# A minibinder against the ATP synthase delta subunit

The target was the ATP synthase F1 delta subunit from Flammeovirgaceae, or possibly one domain of it. Its binding site was a helical surface with a hydrophobic center and a rim of polar and charged side chains.

Target sequence: MSAQSRVAVRYADALMSIAKEQNTLDAIRDNMEDIHDTISGSRELKTLLKSPIVPSEKKQNILDALFAEKVNPVVKNLLALLCDKDRTEVLDAIAVSYIEKYRNLNGIQKAIVVTAIELDEEMRADFVNKVKEISGKDKVELTSLVDSSIIGGYILTVDDREIDASISSKFRALRRELVA

Starting binder, 66 residues: DEDEDEDLLEILVLLLQDFFKELVKEAKKKGGGKISKEELKEALKKFFEMVRRAYRNVRRERRRRQ

Here is the predicted structure of the unmutated complex.
């Protein structure tokens, strides 16, 4: 585990423990999801948070503008603390770590499905049921992604297991068999 | 490990600082806008009890993972 990962886990452990004491687990999970989604959706923000030359005051002002009135005071204090310690580069890792701990605490199975076209509600429900069967868990958080390069079928990831049922993979396997 | 434990305590104190501010605010509200030494001591005691519980929860989870 990298030094940055250990730092991120330490902050996430602190957040989780406080959230348990204050009964704010869900509110802080929502805040962590918003932070993660915002960072994932902005290359400029990612670059700013990792920059060693952008002043901490500027990072603070931007994070306040994006989040300060929307988040739990504990999260607002986290943002200020990371700016003060010049550790904003681990903010996204903290959010991801907290969300993972939240899922583990609540017995929620995360799964990612990649398809060639967007899922409708019925297809989504089918994948949710498949994940329940595979994992044995009653709660599923399914993320769906579209990648037309797989041509058809799906790629389903549950924890560290990957089920590649894509047409592109089957074509590559057939091609390897025919090349002798 | 001693440095990691101190970092955790500092993190908890700083993340919880608004909880302490609210304890003082409530004590002042009951005391007509002022806080006595005894009320301040009680607010500090409640604050550090919260910090200690949060710290113990993290330490307990680390022992389980080991």
């Amino acid at each position: 585990m990298s030094a940055q990962s250990r730092v991120a886990v330490r902050y996430a452990d602190a957040l989780m423990s406080i959230a348990k004491e204050q009964n704010t687990l869900d509110a802080i999970r929502d805040n962590m999801e918003d932070i993660h989604d915002t960072i994932s959706g902005s290359r400029e923000l990612k670059t700013l948070l990792k920059s060693p030359i952008v002043p901490s005051e500027k990072k603070q002002n931007i994070l306040d503008a994006l989040f300060a009135e929307k988040v739990n005071p504990v999260v607002k204090n986290l943002l200020a603390l990371l700016c003060d310690k010049d550790r904003t580069e681990v903010l996204d890792a903290i959010a991801v770590s907290y969300i993972e701990k939240y899922r583990n605490l609540n017995g929620i199975q995360k799964a990612i499905v990649v398809t060639a076209i967007e899922l409708d509600e019925e297809m989504r429900a089918d994948f949710v049921n498949k994940v329940k069967e595979i994992s044995g868990k009653d709660k599923v958080e399914l993320t769906s992604l579209v990648d037309s390069s797989i041509i058809g079928g799906y790629i389903l990831t549950v924890d560290d297991r990957e089920i590649d049922a894509s047409i592109s993979s089957k074509f590559r396997a057939l091609r390897r068999e025919l090349v002798a | 490990d001693e440095d990691e434990d101190e970092d955790l305590l500092e993190i908890l104190v700083l993340l919880l600082q608004d909880f302490f501010k609210e304890l003082v605010k409530e004590a002042k509200k009951k005391g007509g806008g002022k806080i006595s030494k005894e009320e301040l001591k009680e607010a500090l005691k409640k604050f550090f009890e919260m910090v200690r519980r949060a710290y113990r929860n993290v330490r307990r989870e680390r022992r389980r993972r080991q």

All structures were computed, and the effect of each substitution was inferred from how a prediction model rated the interface, with nothing measured.

In the starting model, binder helix 1 laid Ile11, Leu12 and Leu15 across the center, formed by target Tyr11, Ala14, Ile18, Leu78 and Leu81. Its acidic N-terminal end faced target Arg10, Lys85 and Arg87. Binder helix 2 ran past target Asp13, Ser17 and Glu21. Each step below was made from, and compared with, the best design so far.

## Helix 1 and the charged rim

The first step, L15N/D18E/R53P, ranked far worse than the starting design and was dropped. Binder Leu15 had rested against target Ile18, Asn77 and Leu78, binder Asp18 had hydrogen-bonded to Asn77, and binder Arg53 had formed a salt bridge with target Glu21. The variant could not be placed reliably on the target. A polar residue in the center or a proline disrupting helix 2 could explain this, but the effects could not be separated.

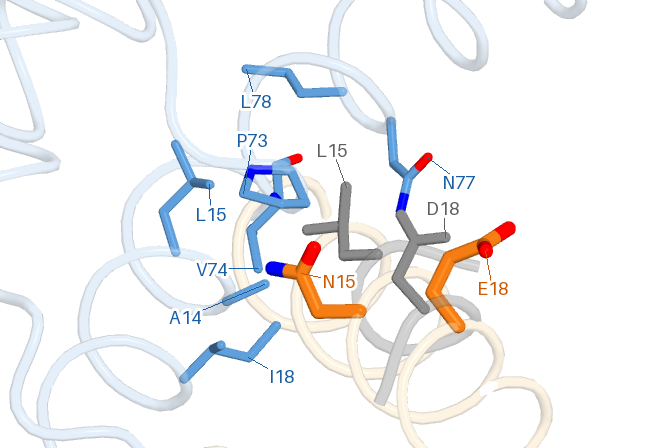
L15N and D18E, laid onto the earlier design's pose near target Ile18, Pro73, Asn77 and Leu78, with old side chains gray, new ones orange and target residues blue. Only one of the repeated predictions is pictured each time, with dashes for its possible hydrogen bonds; the text follows the consensus of the predictions, so the two can differ.

D7E/G31N came out ahead in the prediction and was carried forward. Binder Glu7 kept the aspartate's salt bridges to target Arg10 and Arg87, while position 31 made no consistent target contact in either form. Glutamate's longer reach or greater helix propensity may have helped, though the contacts did not explain the gain.

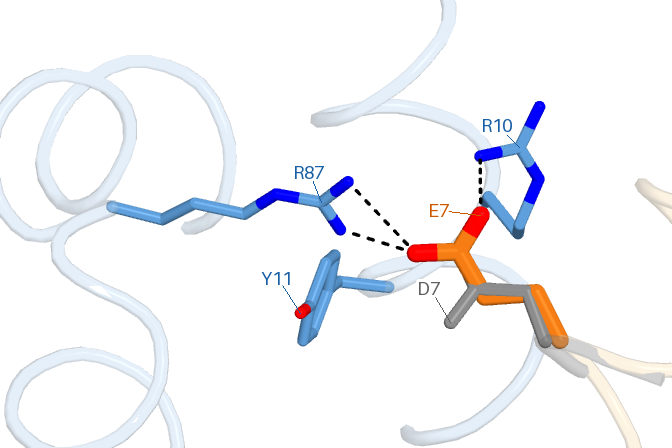
D7E beside target Arg10, Tyr11 and Arg87.

With R62E, on helix 2, the design was predicted to bind better and became the best so far. Binder Arg62 had paired with target Asp13 but also sat near the positive charge of target Arg10. Glu62 formed a salt bridge with Arg10, so the gain probably came from turning repulsion into attraction. Binder Glu4 and Glu7 gave up their own salt bridges to that arginine, while Glu4 gained a backbone hydrogen bond to it and binder Leu8 settled against it.

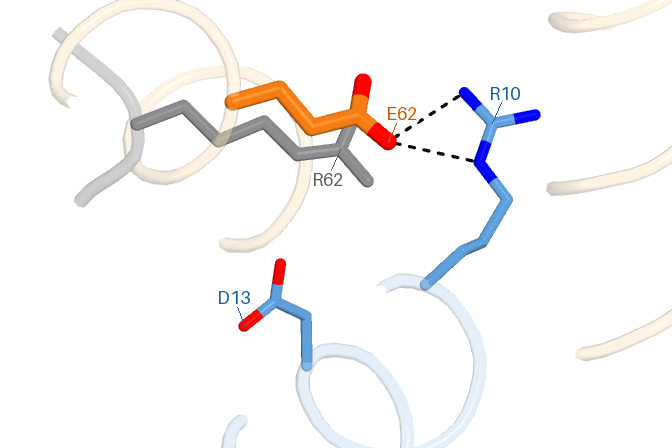
R62E with target Arg10 and Asp13.

## Around target Asn77 and Asp13

L15Q/F19L scored far below the best design so far. Binder Leu15 had occupied the hydrophobic center, whereas binder Phe19 had only grazed target Gln22, and the variant had no dependable placement. As in the first step, a polar amide at position 15 was the likely culprit, though it was again not changed alone.

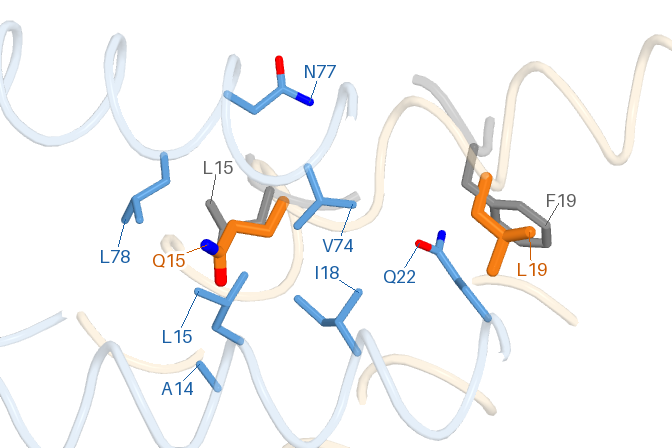
L15Q and F19L near target Ile18, Gln22, Asn77 and Leu78.

E61L left the ranking about level and was not kept. Binder Glu61 had made only glancing contact with target Asp13, and leucine lay more fully against it. Binder Asn57 also came to rest on target Ser17, but binder Ala54 lost its backbone hydrogen bond there. Leucine has little to offer a carboxylate, which may be why the closer contact brought no gain.

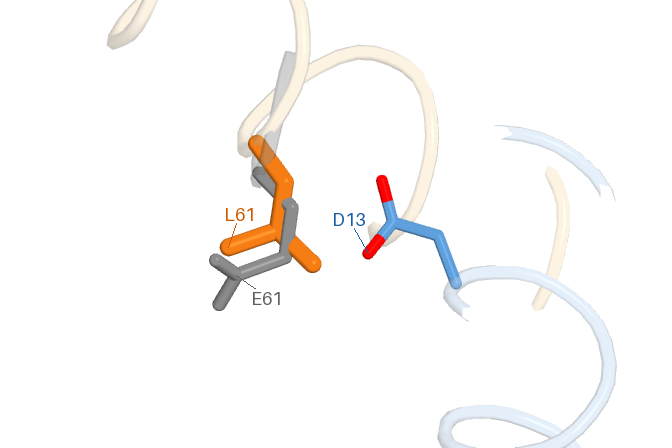
E61L next to target Asp13.

The next step, Q17D/R65N, ranked far lower. Binder Gln17 had leaned on target Asn77, which the shorter aspartate hardly reached, and neighboring binder Asp18 lost its hydrogen bond to that residue. On helix 2, Asn65 gave up the arginine's salt bridge to target Asp13, although it also removed a positive charge near target Lys101. Losses on either helix could have caused the drop.

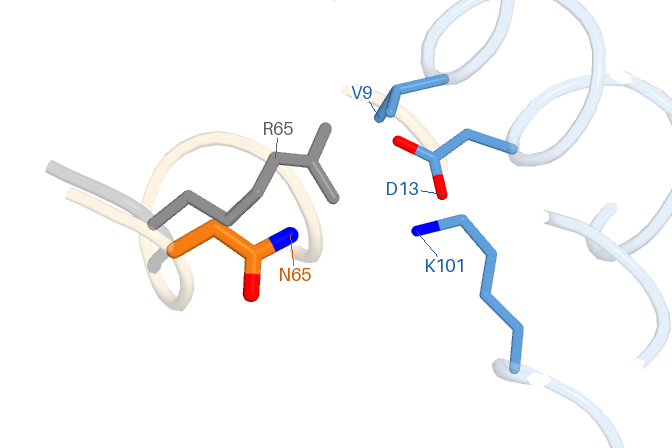
R65N with target Val9, Asp13 and Lys101.

D18G was predicted to bind worse. Binder Asp18 had lain against target Pro73 and hydrogen-bonded to target Asn77, and glycine did neither. Other contacts shifted too, including the loss of binder Gln17's contact with Asn77. This single substitution suggested that the aspartate's interactions were useful, though glycine may also have loosened the helix.

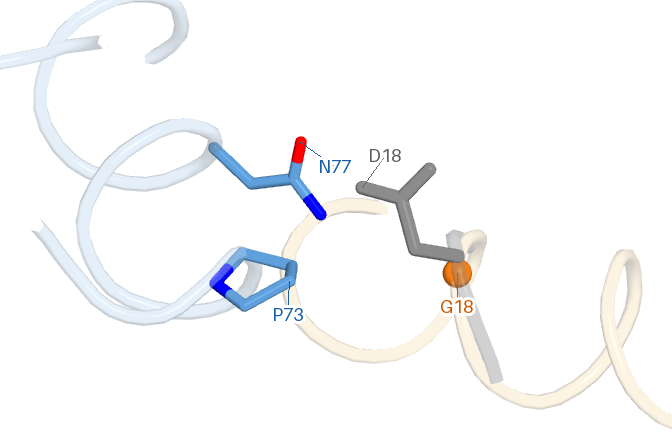
D18G beside target Pro73 and Asn77.

## Along helix 1 and behind the interface

I11L ranked about the same, so isoleucine stayed. Both side chains touched target Tyr11, but leucine exchanged contact with target Leu81 for target Ala14. This part of the center appeared to accept either shape of a medium-sized aliphatic residue.

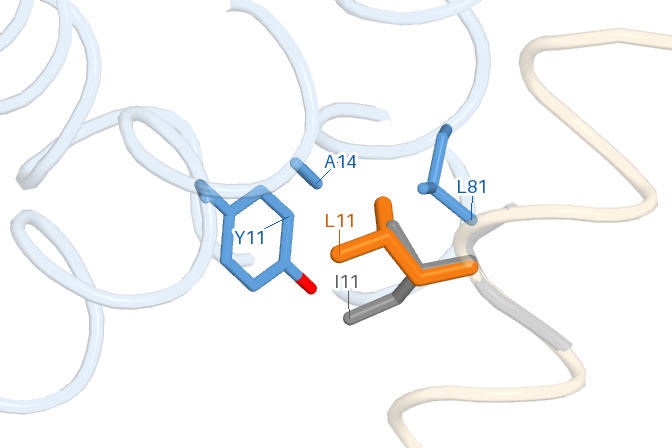
I11L among target Tyr11, Ala14 and Leu81.

E4L/E7I came out far behind in the prediction. Binder Leu4 kept the backbone hydrogen bond to target Arg10, but Ile7 lost the glutamate's salt bridge to target Arg87 and had no lasting target contact. A new salt bridge from binder Asp5 to Arg10 evidently did not compensate. The contacts pointed toward position 7, although both substitutions removed negative charge beside a basic patch.

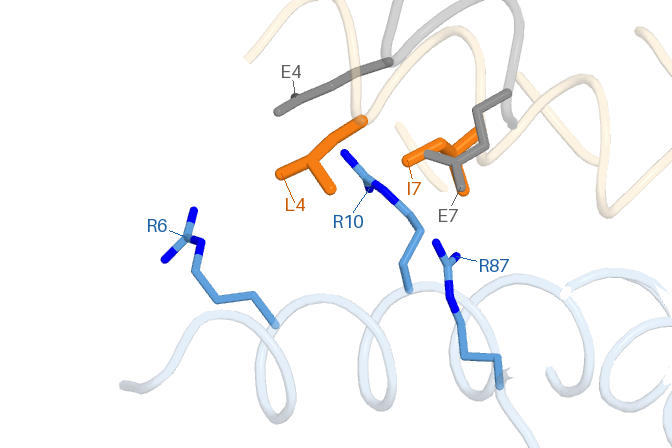
E4L and E7I with target Arg6, Arg10 and Arg87.

With L15F, the design ranked far worse. The ring retained leucine's contacts with target Ile18, Asn77 and Leu78, and also reached the target's Tyr11, Ala14, Leu15, Val74 and Leu81. Lost contacts therefore could not explain the result. The ring may have been too bulky to seat well, since touching more residues need not mean fitting them better.

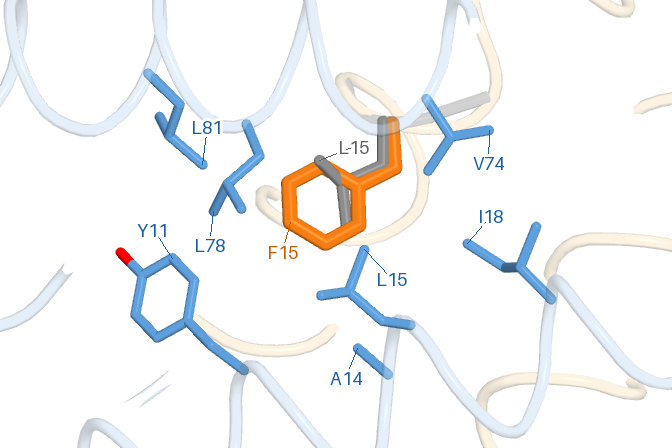
L15F among target Tyr11, Ala14, Leu15, Ile18, Val74, Leu78 and Leu81.

Y55F, on helix 2, scored roughly level with the best design so far and was not adopted. Neither ring made consistent contact with the target, so the tyrosine's hydroxyl probably contributed little to the interface.

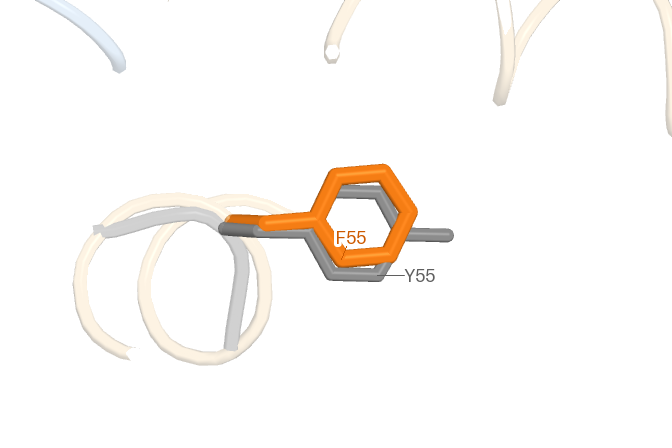
Y55F, with no target residue close enough to be drawn.

L16G also made little difference to the ranking, and leucine was retained. Binder Leu16 had rested on target Ile18, which glycine only brushed. Amid other shifts, binder Leu14 gained a backbone hydrogen bond to target Asn77 and binder Gln17 lost its contact there. Position 16 seemed much less demanding than its neighbor at 15.

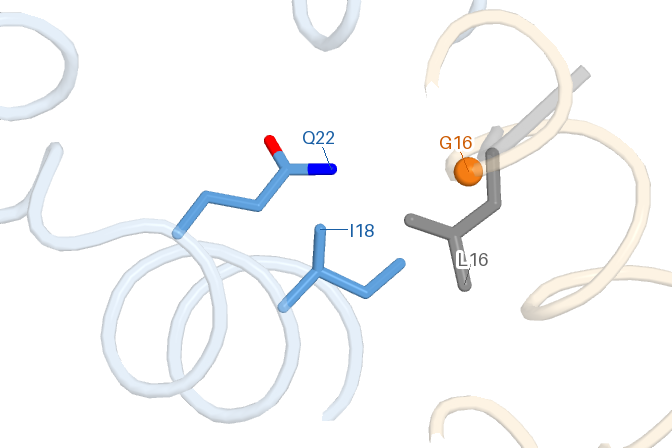
L16G near target Ile18 and Gln22.

## The target helix from Arg10 to Lys20

F20L/A54S/N57E ranked higher, and all three substitutions were carried forward. Binder Ser54 hydrogen-bonded to target Ser17, where alanine had made a backbone hydrogen bond. Binder Glu57 preserved the asparagine's hydrogen bond to Ser17, lay against that residue and added a salt bridge to target Lys20. Binder position 20 had no consistent target contact before or after. The new charge pair was a plausible source of the gain, but no variant isolated it.

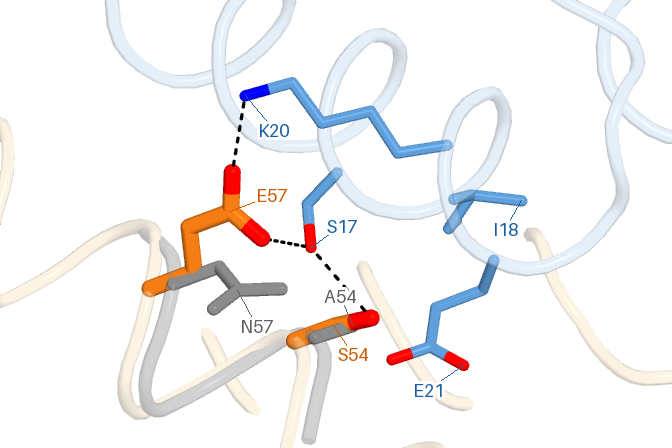
N57E and A54S with target Ser17, Ile18, Lys20 and Glu21.

L12F/L14K/V58I was predicted to bind far worse than this new best design. Binder Phe12 kept leucine's contacts with target Ala14 and Ile18. Binder Lys14 pressed against target Leu81, which leucine had only skimmed, and binder Ile58 kept valine's contact with target Asp13 but lost Ala14. Extra bulk near the small alanine, or a charge beside the hydrophobic center, might have been responsible.

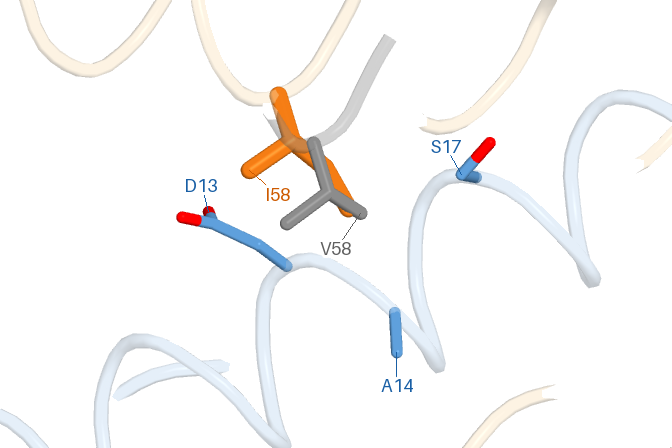
V58I beside target Asp13, Ala14 and Ser17.

L8G scored far below the best design so far. Binder Leu8 had lain along target Arg10, and glycine scarcely reached it. Binder Glu4 and Glu7 regained salt bridges to the arginine without rescuing the design. Leucine may have supported the nonpolar stem of Arg10, and glycine may also have destabilized this part of helix 1.

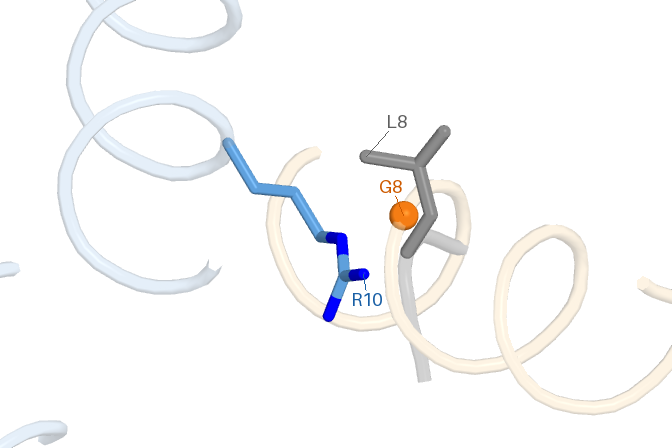
L8G next to target Arg10.

## The interface as a whole

The best design overall came from the F20L/A54S/N57E step. It carried D7E/F20L/G31N/A54S/N57E/R62E and ranked far better than the start.

Final sequence: DEDEDEELLEILVLLLQDFLKELVKEAKKKNGGKISKEELKEALKKFFEMVRRSYREVRREERRRQ

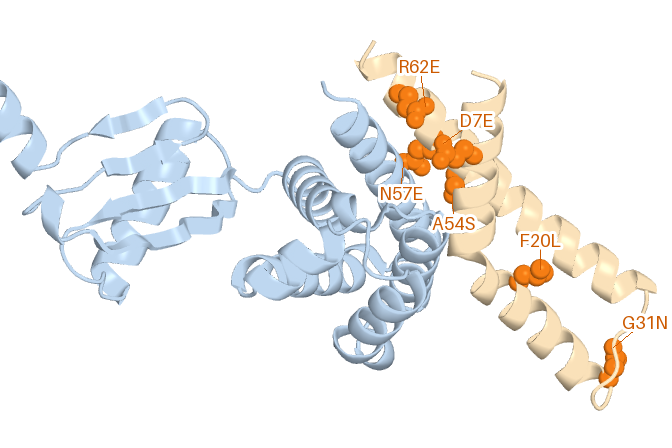
The final complex, with the target pale blue, the binder pale orange and side chains that differ from the start shown as orange spheres.

In the hydrophobic center, the predictions favored medium-sized aliphatic side chains at binder positions 11, 12 and 15. Position 11 accepted isoleucine or leucine. Every variant that replaced binder Leu15 ranked far lower, although only phenylalanine was tested alone. Leucine was also strongly preferred to glycine at position 8, against target Arg10, whereas positions 16, 55 and 61 tolerated the substitutions tried.

Around the rim, the predictions favored complementary polar groups. The clearest evidence supported binder Glu62 facing target Arg10, and binder Asp18 hydrogen-bonding to target Asn77. Combined substitutions gave less direct support to binder Glu7 facing target Arg87, binder Ser54 and Glu57 near target Ser17 and Lys20, binder Gln17 beside target Asn77, and binder Arg65 facing target Asp13.

The predictions argued against an aromatic ring or polar amide at binder position 15, glycine at 8 or 18, and replacing the acidic pair at 4 and 7 with hydrophobic residues. Overall, they favored a snug aliphatic center surrounded by well-matched charges and hydrogen bonds.